The target is a bacterial putative toxin-antitoxin system toxin component of the PIN family.

Target sequence: MKIVLDTNVFISGIFWSGPPYQILKAWQQRKIELIVSQEILNEYDHVSKALSEKYPAIDLSPFIELLTIHAELCVPEKLKEPISRDPDDDKFIACALSAKIKIIVTGDKDLLSVSGYQGINIMKPSSFVKKGYF

Starting binder: QKLSPKEIKRKFPENFLERFISFATQLLLVAFESGDDEKTFKYFNYFIKNFSKYLKILANDDDDEFFAIFLFAQ

In silico complex, binder last:
């Protein structure tokens, strides 16, 4: 099972108990696979560095480094038109289109609202956990 | 899941430390199993440097940095 995580789900899985952590742990245990693009990795790295600059005791490097080793890197095709109301969300859509089974896990209302676009299933972390893929 | 402010202050440092140790250990094991001595040494030193830092944070009652993480995750 290959999935795309939005940035907030990835970050929340590091700090919160609950479905985002359950998903991140399932990935660490190789029960599910993550797909990332370079744009998604750049966003994760940017947020990680911004957090560390504001809170120097926080360092997300082990999580980012493991992601670069264990996640599947895709080279997505550019979308021909904007899809989400927030253009910054379109990188997750483009990445999901590279997979045979297209899943995005997000709490973002703009992404959730376009679920079904080109067969992409966009769902909340709690809904993904309930599906029982892991 | 909604936690009280007191529960948040106690859980976030422990949650982060547990997950940091788990992920850093896996990263070190992956490097060791690949036979990459340079990465193995790099990740071991990284782990030791950061582990002592997080132990100091856990020993300190001032958890403001970890409490701000909760606000960020909203």
């Amino acid at each position: 099972m290959k999935i795309v995580l939005d940035t907030n789900v990835f970050i929340s899985g590091i700090f919160w108990s609950g479905p985002p952590y359950q998903i991140l742990k399932a990935w660490q245990q190789r029960k599910i696979e993550l797909i990332v693009s370079q744009e998604i990795l750049n966003e994760y790295d940017h947020v990680s560095k911004a957090l560390s600059e504001k809170y120097p005791a926080i360092d997300l490097s082990p999580f980012i480094e493991l992601l670069t080793i264990h996640a599947e890197l895709c080279v997505p095709e550019k979308l021909k038109e904007p899809i989400s109301r927030d253009p910054d969300d379109d990188k997750f859509i483009a990445c999901a289109l590279s997979a045979k089974i297209k899943i995005i896990v997000t709490g973002d209302k703009d992404l959730l609202s376009v679920s079904g676009y080109q067969g992409i299933n966009i769902m909340k972390p709690s809904s993904f956990v309930k599906k029982g893929y892991f | 899941q909604k936690l009280s402010p007191k529960e948040i202050k106690r859980k976030f440092p422990e949650n982060f430390l547990e997950r940091f140790i788990s992920f850093a250990t896996q990263l070190l094991l992956v490097a060791f199993e690949s036979g990459d001595d340079e990465k193995t040494f790099k990740y071991f030193n990284y782990f030791i440097k950061n582990f002592s830092k997080y132990l100091k944070i856990l020993a300190n009652d001032d958890d403001d940095e970890f409490f701000a993480i909760f606000l960020f995750a909203q």

All structures and binding effects described here are computed predictions; none has been measured.

## Mutant 1: Y46R/I69E

In the starting binder, Y46 on helix 2 hydrogen-bonds to target D59 and packs against target D59, S61 and P62. I69, on helix 3, has no steady contact.

Predicted affinity increases, and this mutant becomes the template. R46 hydrogen-bonds to target S61 and forms a salt bridge with target E65, while E69 only grazes target Y55. Binder N50 takes over the hydrogen bond to D59, and binder Y43 loses its bond to E65. A positive charge plausibly suits this acidic patch, though the two substitutions cannot be credited separately.

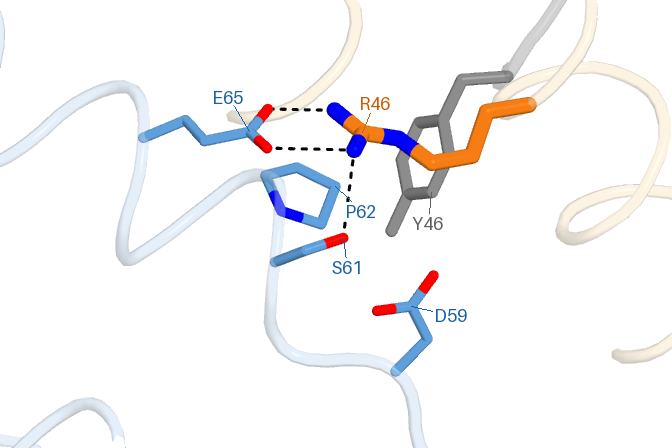
Y46R beside target D59, S61, P62 and E65, with the old side chain in gray, the new one in orange and target residues in blue. Only one of the repeated predictions is pictured each time, with dashes for its possible hydrogen bonds; the text goes by what most predictions agree on, which may be fewer bonds.

## Mutant 2: L27R/K53E

L27, on helix 1, lies against target P62, E65 and L66. K53, on helix 2, packs on target A57 and hydrogen-bonds to its backbone.

The calculation strongly disfavors the pair, so the template stays. No reliable pose emerges. Arginine may be hard to bury against proline and leucine, and E53 may be repelled by nearby target D59.

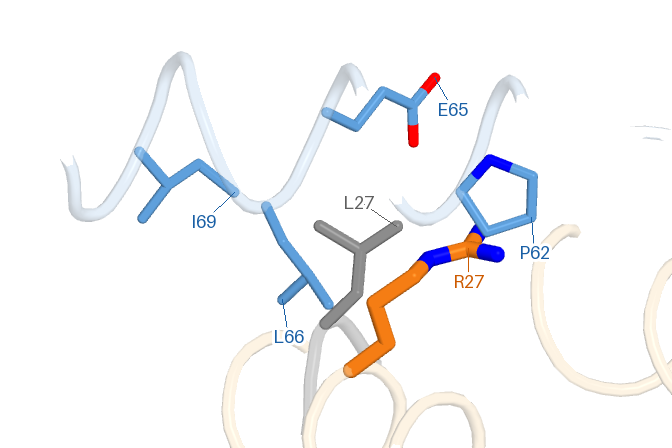
L27R with target P62, E65, L66 and I69.

## Mutant 3: F20Y/F70W

F20, on helix 1, rests on target P62. F70, on helix 3, packs against target F15, W16, L51 and Y55, and its backbone hydrogen-bonds to Y55.

This mutant outperforms the template in silico and replaces it. Y20 touches target F63 as well as P62, and W70 extends to target I11, although the bond to Y55 is gone. Larger rings may cover these nonpolar surfaces more fully, but either substitution could supply the gain.

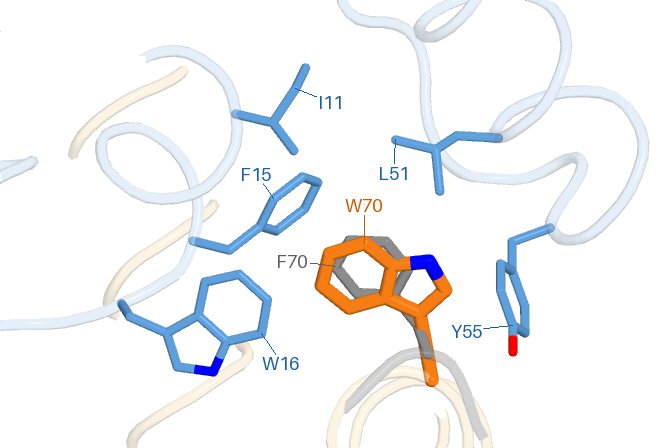
F70W with target I11, F15, W16, L51 and Y55.

## Mutant 4: Q26E/W70V

Q26, on helix 1, hydrogen-bonds to target Q28 and packs on it and target L66. W70 covers the nonpolar patch around target F15.

Predicted affinity is essentially unchanged, and the template is kept. E26 preserves a hydrogen bond to Q28 and the L66 contact, while V70 has no steady partner. Unless E26 compensates, the tryptophan contributes less than its broad footprint suggests.

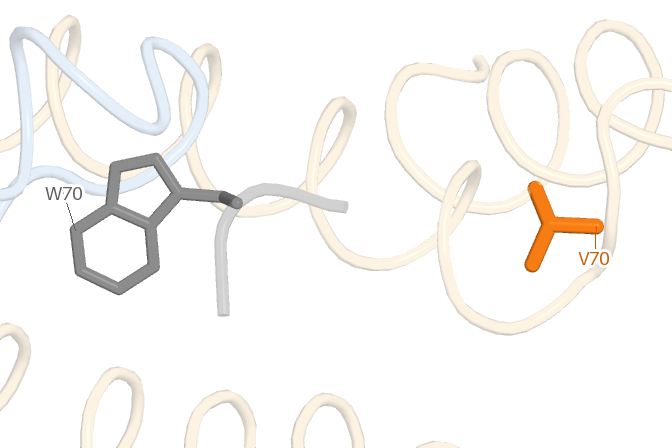
W70V, with the old binder laid onto the new pose and no target residue close enough to draw.

## Mutant 5: R19M/F23S

Both positions are on helix 1. R19 hydrogen-bonds to the backbone of target G13, I14 and W16, and packs on target I14, Y21 and F63. F23 nestles among target L24, W27, Q28, F63 and L66.

The pair is predicted to impair binding severely and is dropped. M19 shifts toward target L24, K25 and Q28, and S23 hydrogen-bonds to Q28 while touching target P62 and F63. Methionine cannot donate arginine's hydrogen bonds, and serine is too small to fill the ring's space, so both probably contribute.

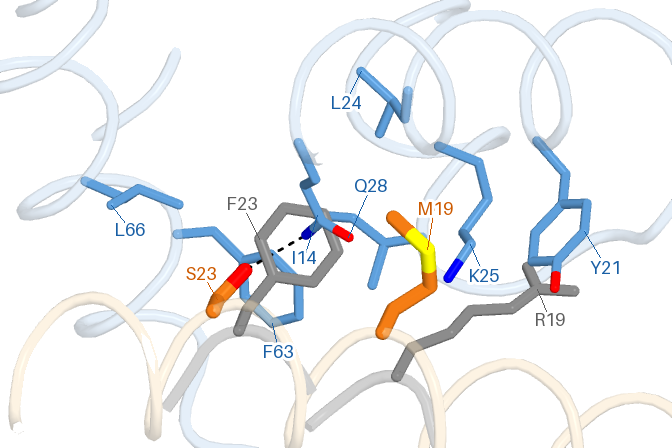
R19M/F23S with target I14, Y21, L24, K25, Q28, F63 and L66.

## Mutant 6: R19H/R46E

R19 bonds to the target backbone at G13, I14 and W16. R46 packs on target P62 and pairs with target E65.

Predicted affinity decreases, leaving the template in place. H19 retains the packing and the bonds to G13 and I14, but not to W16. E46 has no steady contact. Reversing the charge near target D59 and E65 is a likely cost, possibly compounded by histidine's shorter reach.

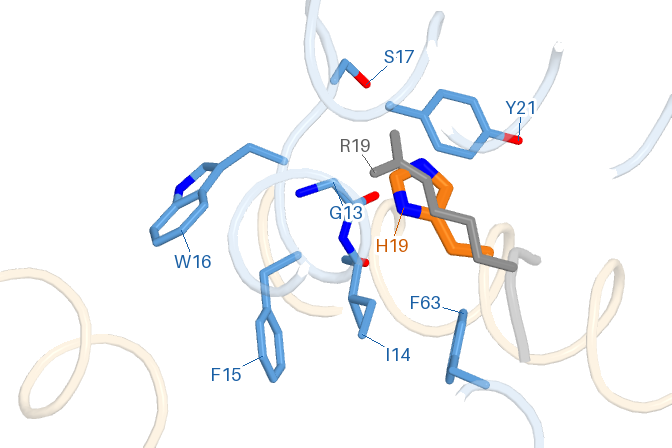
R19H with target G13, I14, W16, Y21 and F63.

## Mutant 7: F23N/W70Y

F23 occupies the largely nonpolar site around target L24, W27, F63 and L66, and W70 lies on the patch around target F15.

The mutant underperforms badly in silico and is set aside. Its pose is too uncertain to interpret. Since position 70 accepted valine in mutant 4, suspicion falls on F23N, which, like F23S, trades a large ring for a small polar group.

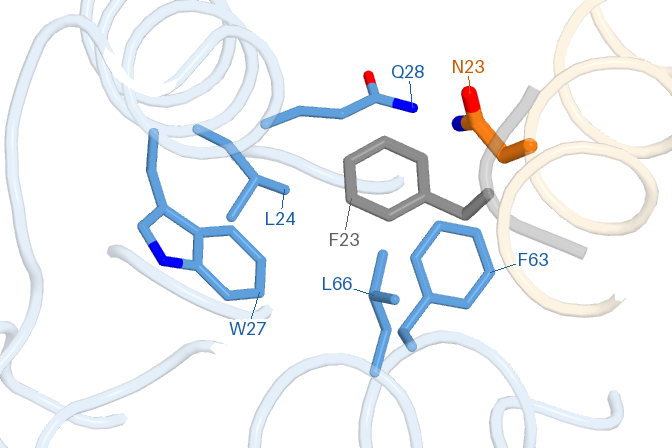
F23N laid onto the earlier design's pose, with target L24, W27, Q28, F63 and L66.

## Mutant 8: F16I/Y43R

F16, on helix 1, packs against target I14, F15, L60 and F63. Y43, on helix 2, just brushes target E65.

Predicted affinity falls sharply, and the template stands. There is no dependable pose. Shorter, branched isoleucine may fill the site poorly, although Y43R could also disturb the binder.

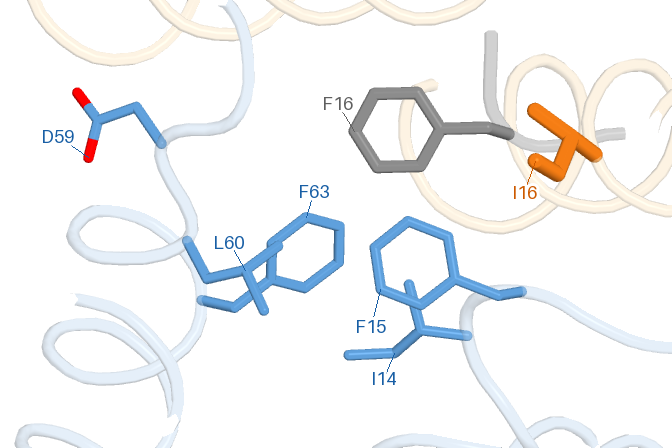
F16I with target I14, F15, D59, L60 and F63.

## Mutant 9: F16Y/A73F

F16 sits among target I14, F15, L60 and F63. A73, in the loop at the binder's C-terminus, has no steady contact.

The calculation favors this mutant, which becomes the template. Y16 keeps I14, F15 and L60, exchanges F63 for target I58, and hydrogen-bonds to the backbone of target D59, a bond that binder Y54 gives up. F73 reaches target L51. Both a hydroxyl-bearing ring and added nonpolar coverage could help, and their shares are unresolved.

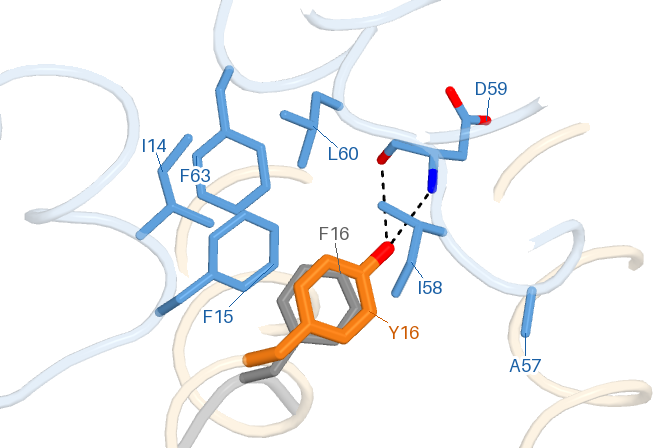
F16Y with target I14, F15, I58, D59, L60 and F63.

## Mutant 10: N50D/D62F

N50, on helix 2, hydrogen-bonds to target D59. Binder D62, in a loop, has no steady contact.

The pair is strongly disfavored by the calculation and is not kept. D50 puts a negative charge beside D59, and the hydrogen bonds from binder R46 to target S61 and binder Y54 to target A57 disappear. Repulsion is a reasonable explanation. F62 finds no partner, so any effect it has is presumably indirect.

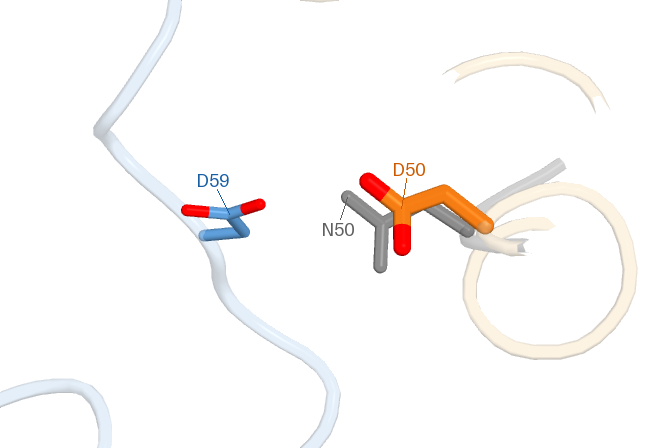
N50D beside target D59.

## Mutant 11: Y20L/D62F

Y20 packs on target P62 and F63, while binder D62 makes no lasting contact.

Predicted binding is much weaker, so the template remains. No credible pose is found. Leucine may lack the flat face that stacks well on proline, but D62F also appeared in mutant 10 and could contribute.

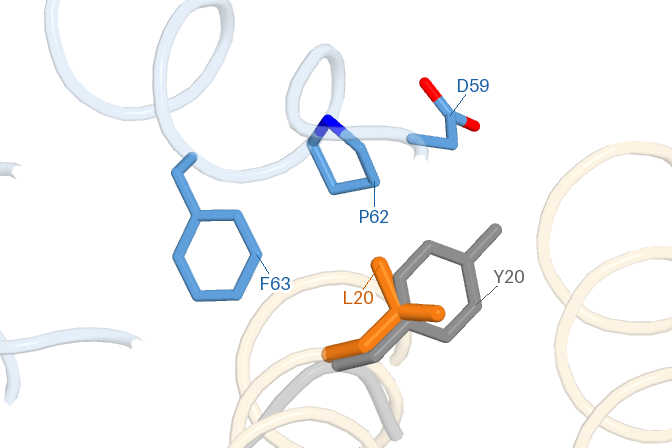
Y20L with target D59, P62 and F63.

## Mutant 12: K49R/N50D

K49, on helix 2, has no steady contact, and its neighbor N50 bonds to target D59.

This pair underperforms by a wide margin in silico and is discarded. R49 remains unengaged, D50 again sits against D59, and binder R46 loses its bond to target S61. The repeat with a different partner strengthens the case for charge repulsion.

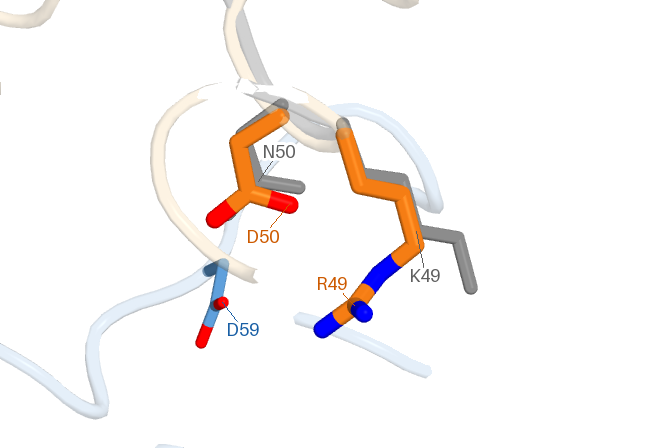
K49R/N50D near target D59.

## Mutant 13: Y20L/K49R

Y20 covers target P62 and F63, and K49 has no regular partner.

Predicted affinity drops steeply, and the template holds. As in mutant 11, the pose is unreliable. Y20L is common to both and K49R is conservative, so losing the ring is the likelier cause.

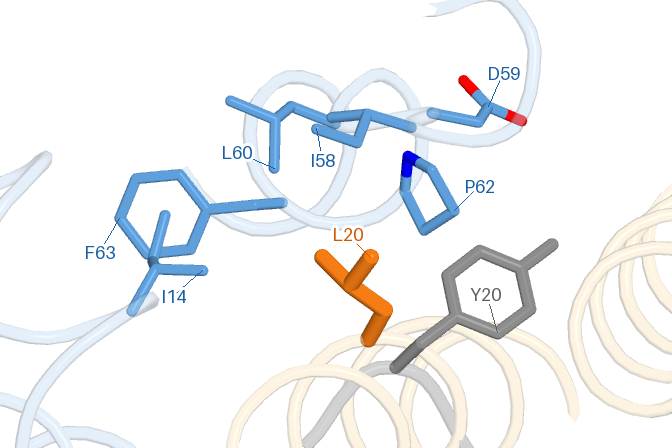
Y20L with target I14, I58, D59, L60, P62 and F63.

## Mutant 14: Y54F/W70V

Y54, on helix 2, packs on target A57 and hydrogen-bonds to its backbone. In this template, W70 touches target F15 and I58.

The substitutions are predicted to impair binding and are not carried forward. F54 only skims A57 and I58, while V70 packs on target Y55. Because W70V was tolerated earlier, the missing hydroxyl at 54 is the stronger suspect, though the template has since changed.

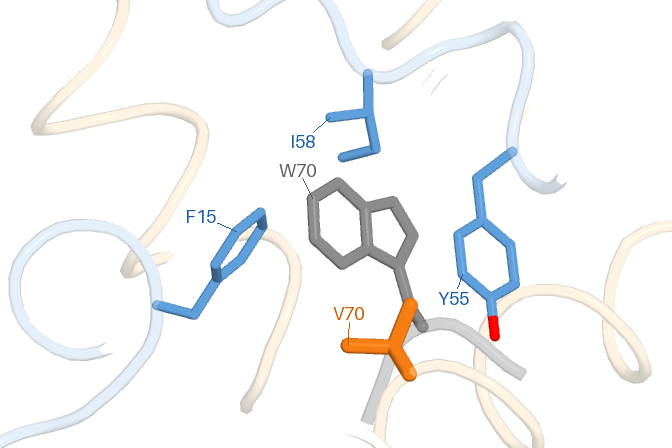
W70V with target F15, Y55 and I58.

## Mutant 15: Q26D/D62F

Q26 hydrogen-bonds to both the side chain and backbone of target Q28, and packs on Q28 and target L66. Binder D62 has no steady contact.

The calculation heavily disfavors the mutant, and the template is retained. D26 still bonds to Q28 but loses the backbone bond and the packing. Glutamate was tolerated here, so length may matter more than charge. However, every mutant carrying D62F has fared poorly in prediction, and F62's lack of contacts leaves its role unexplained.

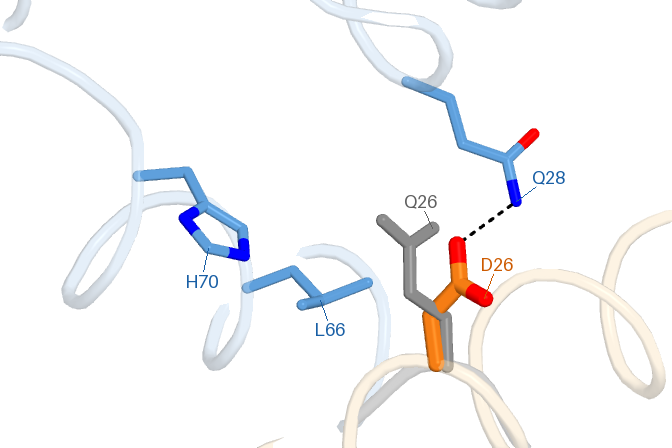
Q26D with target Q28, L66 and H70.

## Mutant 16: Q26M/Y43F

Q26 both bonds to and packs on target Q28, and Y43 lies against target E65.

Predicted affinity decreases, so neither substitution is adopted. M26 keeps the packing on target Q28 and L66 without the hydrogen bonds, and F43 hardly touches E65. Both remove polar groups beside polar target residues, which may explain the loss.

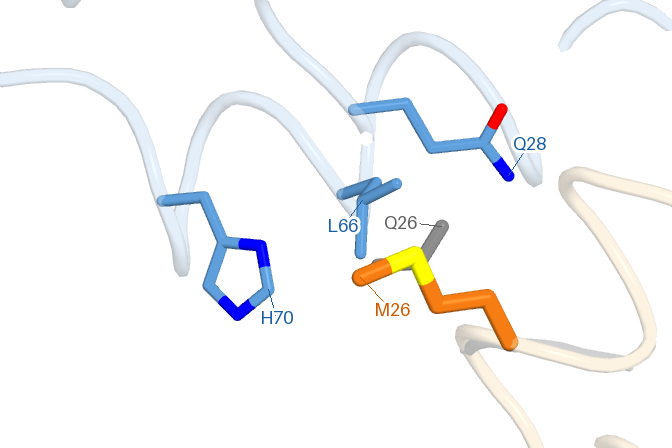
Q26M with target Q28, L66 and H70.

## Mutant 17: I57T/F73I

I57, on helix 2, grazes target A57, and F73 packs on target L51.

The mutant falls far short of the template in silico and is dropped. T57 packs on A57, but binder Y54 loses its hold on that residue. I73 leaves L51 and only brushes target Y55. These losses may contribute, though they do not clearly explain so large a decline.

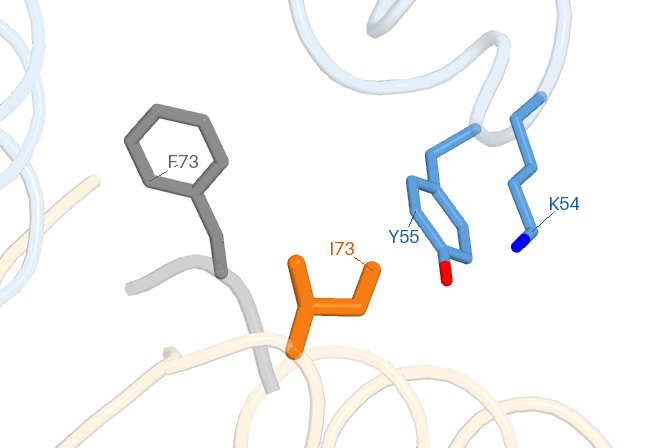
F73I near target K54 and Y55, with the old binder laid onto the new pose.

## Mutant 18: S22L/L27I

On helix 1, S22 hydrogen-bonds to target Q28, and L27 packs on target P62, E65 and L66.

The pair is disfavored by the calculation, and the template stays. L22 cannot make the bond and scarcely touches Q28. I27 keeps leucine's partners and adds target I69, while binder Y20 loses target F63. The missing hydrogen bond may outweigh the extra packing, or isoleucine may suit the helix less well.

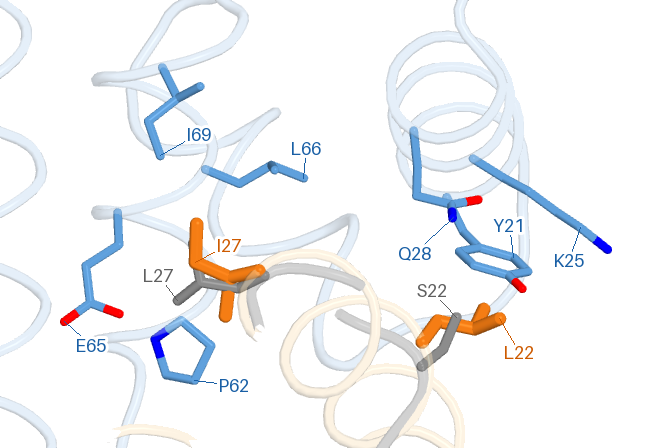
S22L/L27I with target Y21, K25, Q28, P62, E65, L66 and I69.

## Mutant 19: R46T/F73L

R46 hydrogen-bonds to target S61, packs on target P62 and forms the salt bridge with target E65. F73 rests on target L51.

This mutant underperforms in silico and is not kept. T46 merely brushes target D59, and L73 slips from L51 to the edge of target K54 and Y55. Binder Y43 regains a hydrogen bond to E65, apparently too little to offset the lost salt bridge and ring contact.

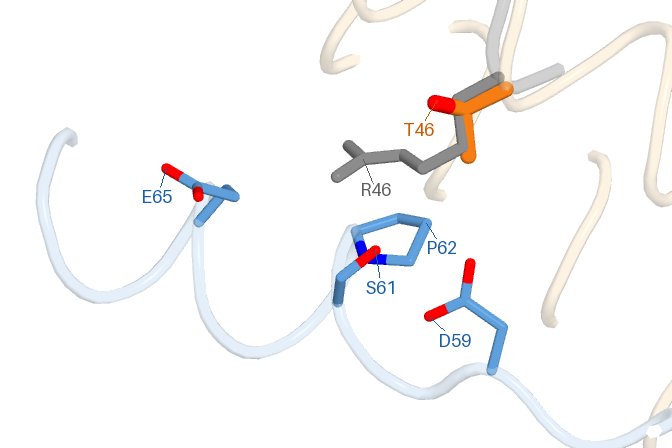
R46T with target D59, S61, P62 and E65.

## What the predictions favor

The best design is mutant 9, which carries F16Y/F20Y/Y46R/I69E/F70W/A73F. It far outperforms the starting binder in silico, and its interface is modelled with confidence.

Final binder: QKLSPKEIKRKFPENYLERYISFATQLLLVAFESGDDEKTFKYFNRFIKNFSKYLKILANDDDDEFFAEWLFFQ

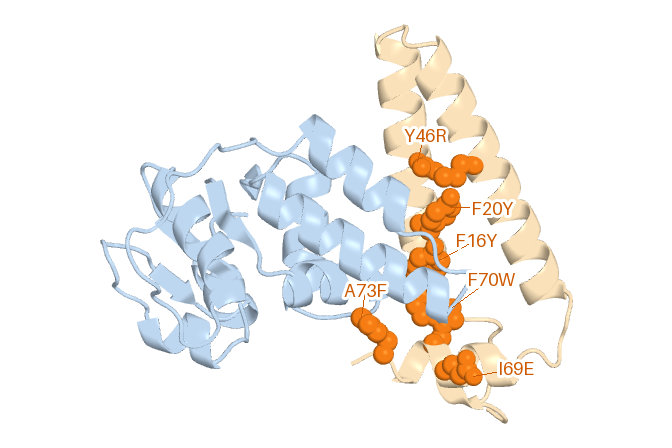
The final complex, with the target in pale blue, the binder in pale orange and side chains that differ from the start as orange spheres.

Because substitutions came in pairs, the preference at each position is an inference. The predictions favor a nonpolar core on binder helix 1: aromatic rings at 16, 20 and 23, and leucine at 27, covering target I14, F15, L24, W27, L60, P62, F63 and L66. Tyrosine suits 16 and 20, and phenylalanine suits 23.

Around that core, they favor polar side chains matched to specific partners. Binder R19 bonds to the target backbone at G13 and W16, while S22 and Q26 engage target Q28, with glutamate also tolerated at 26. On helix 2, R46 pairs with target E65, neutral N50 bonds to target D59, and Y54 bonds to the backbone of target A57. Near the binder's C-terminus, a ring at 73 appears useful against target L51, whereas position 70 seems more permissive.

The calculations argue against replacing the core rings with smaller side chains, putting a charge at 27, placing acidic residues at 46 or 50 near target D59 and E65, and removing the hydrogen-bonding groups at 19, 22, 26 or 54. They also caution against phenylalanine at binder position 62, even though it makes no steady contact with the target.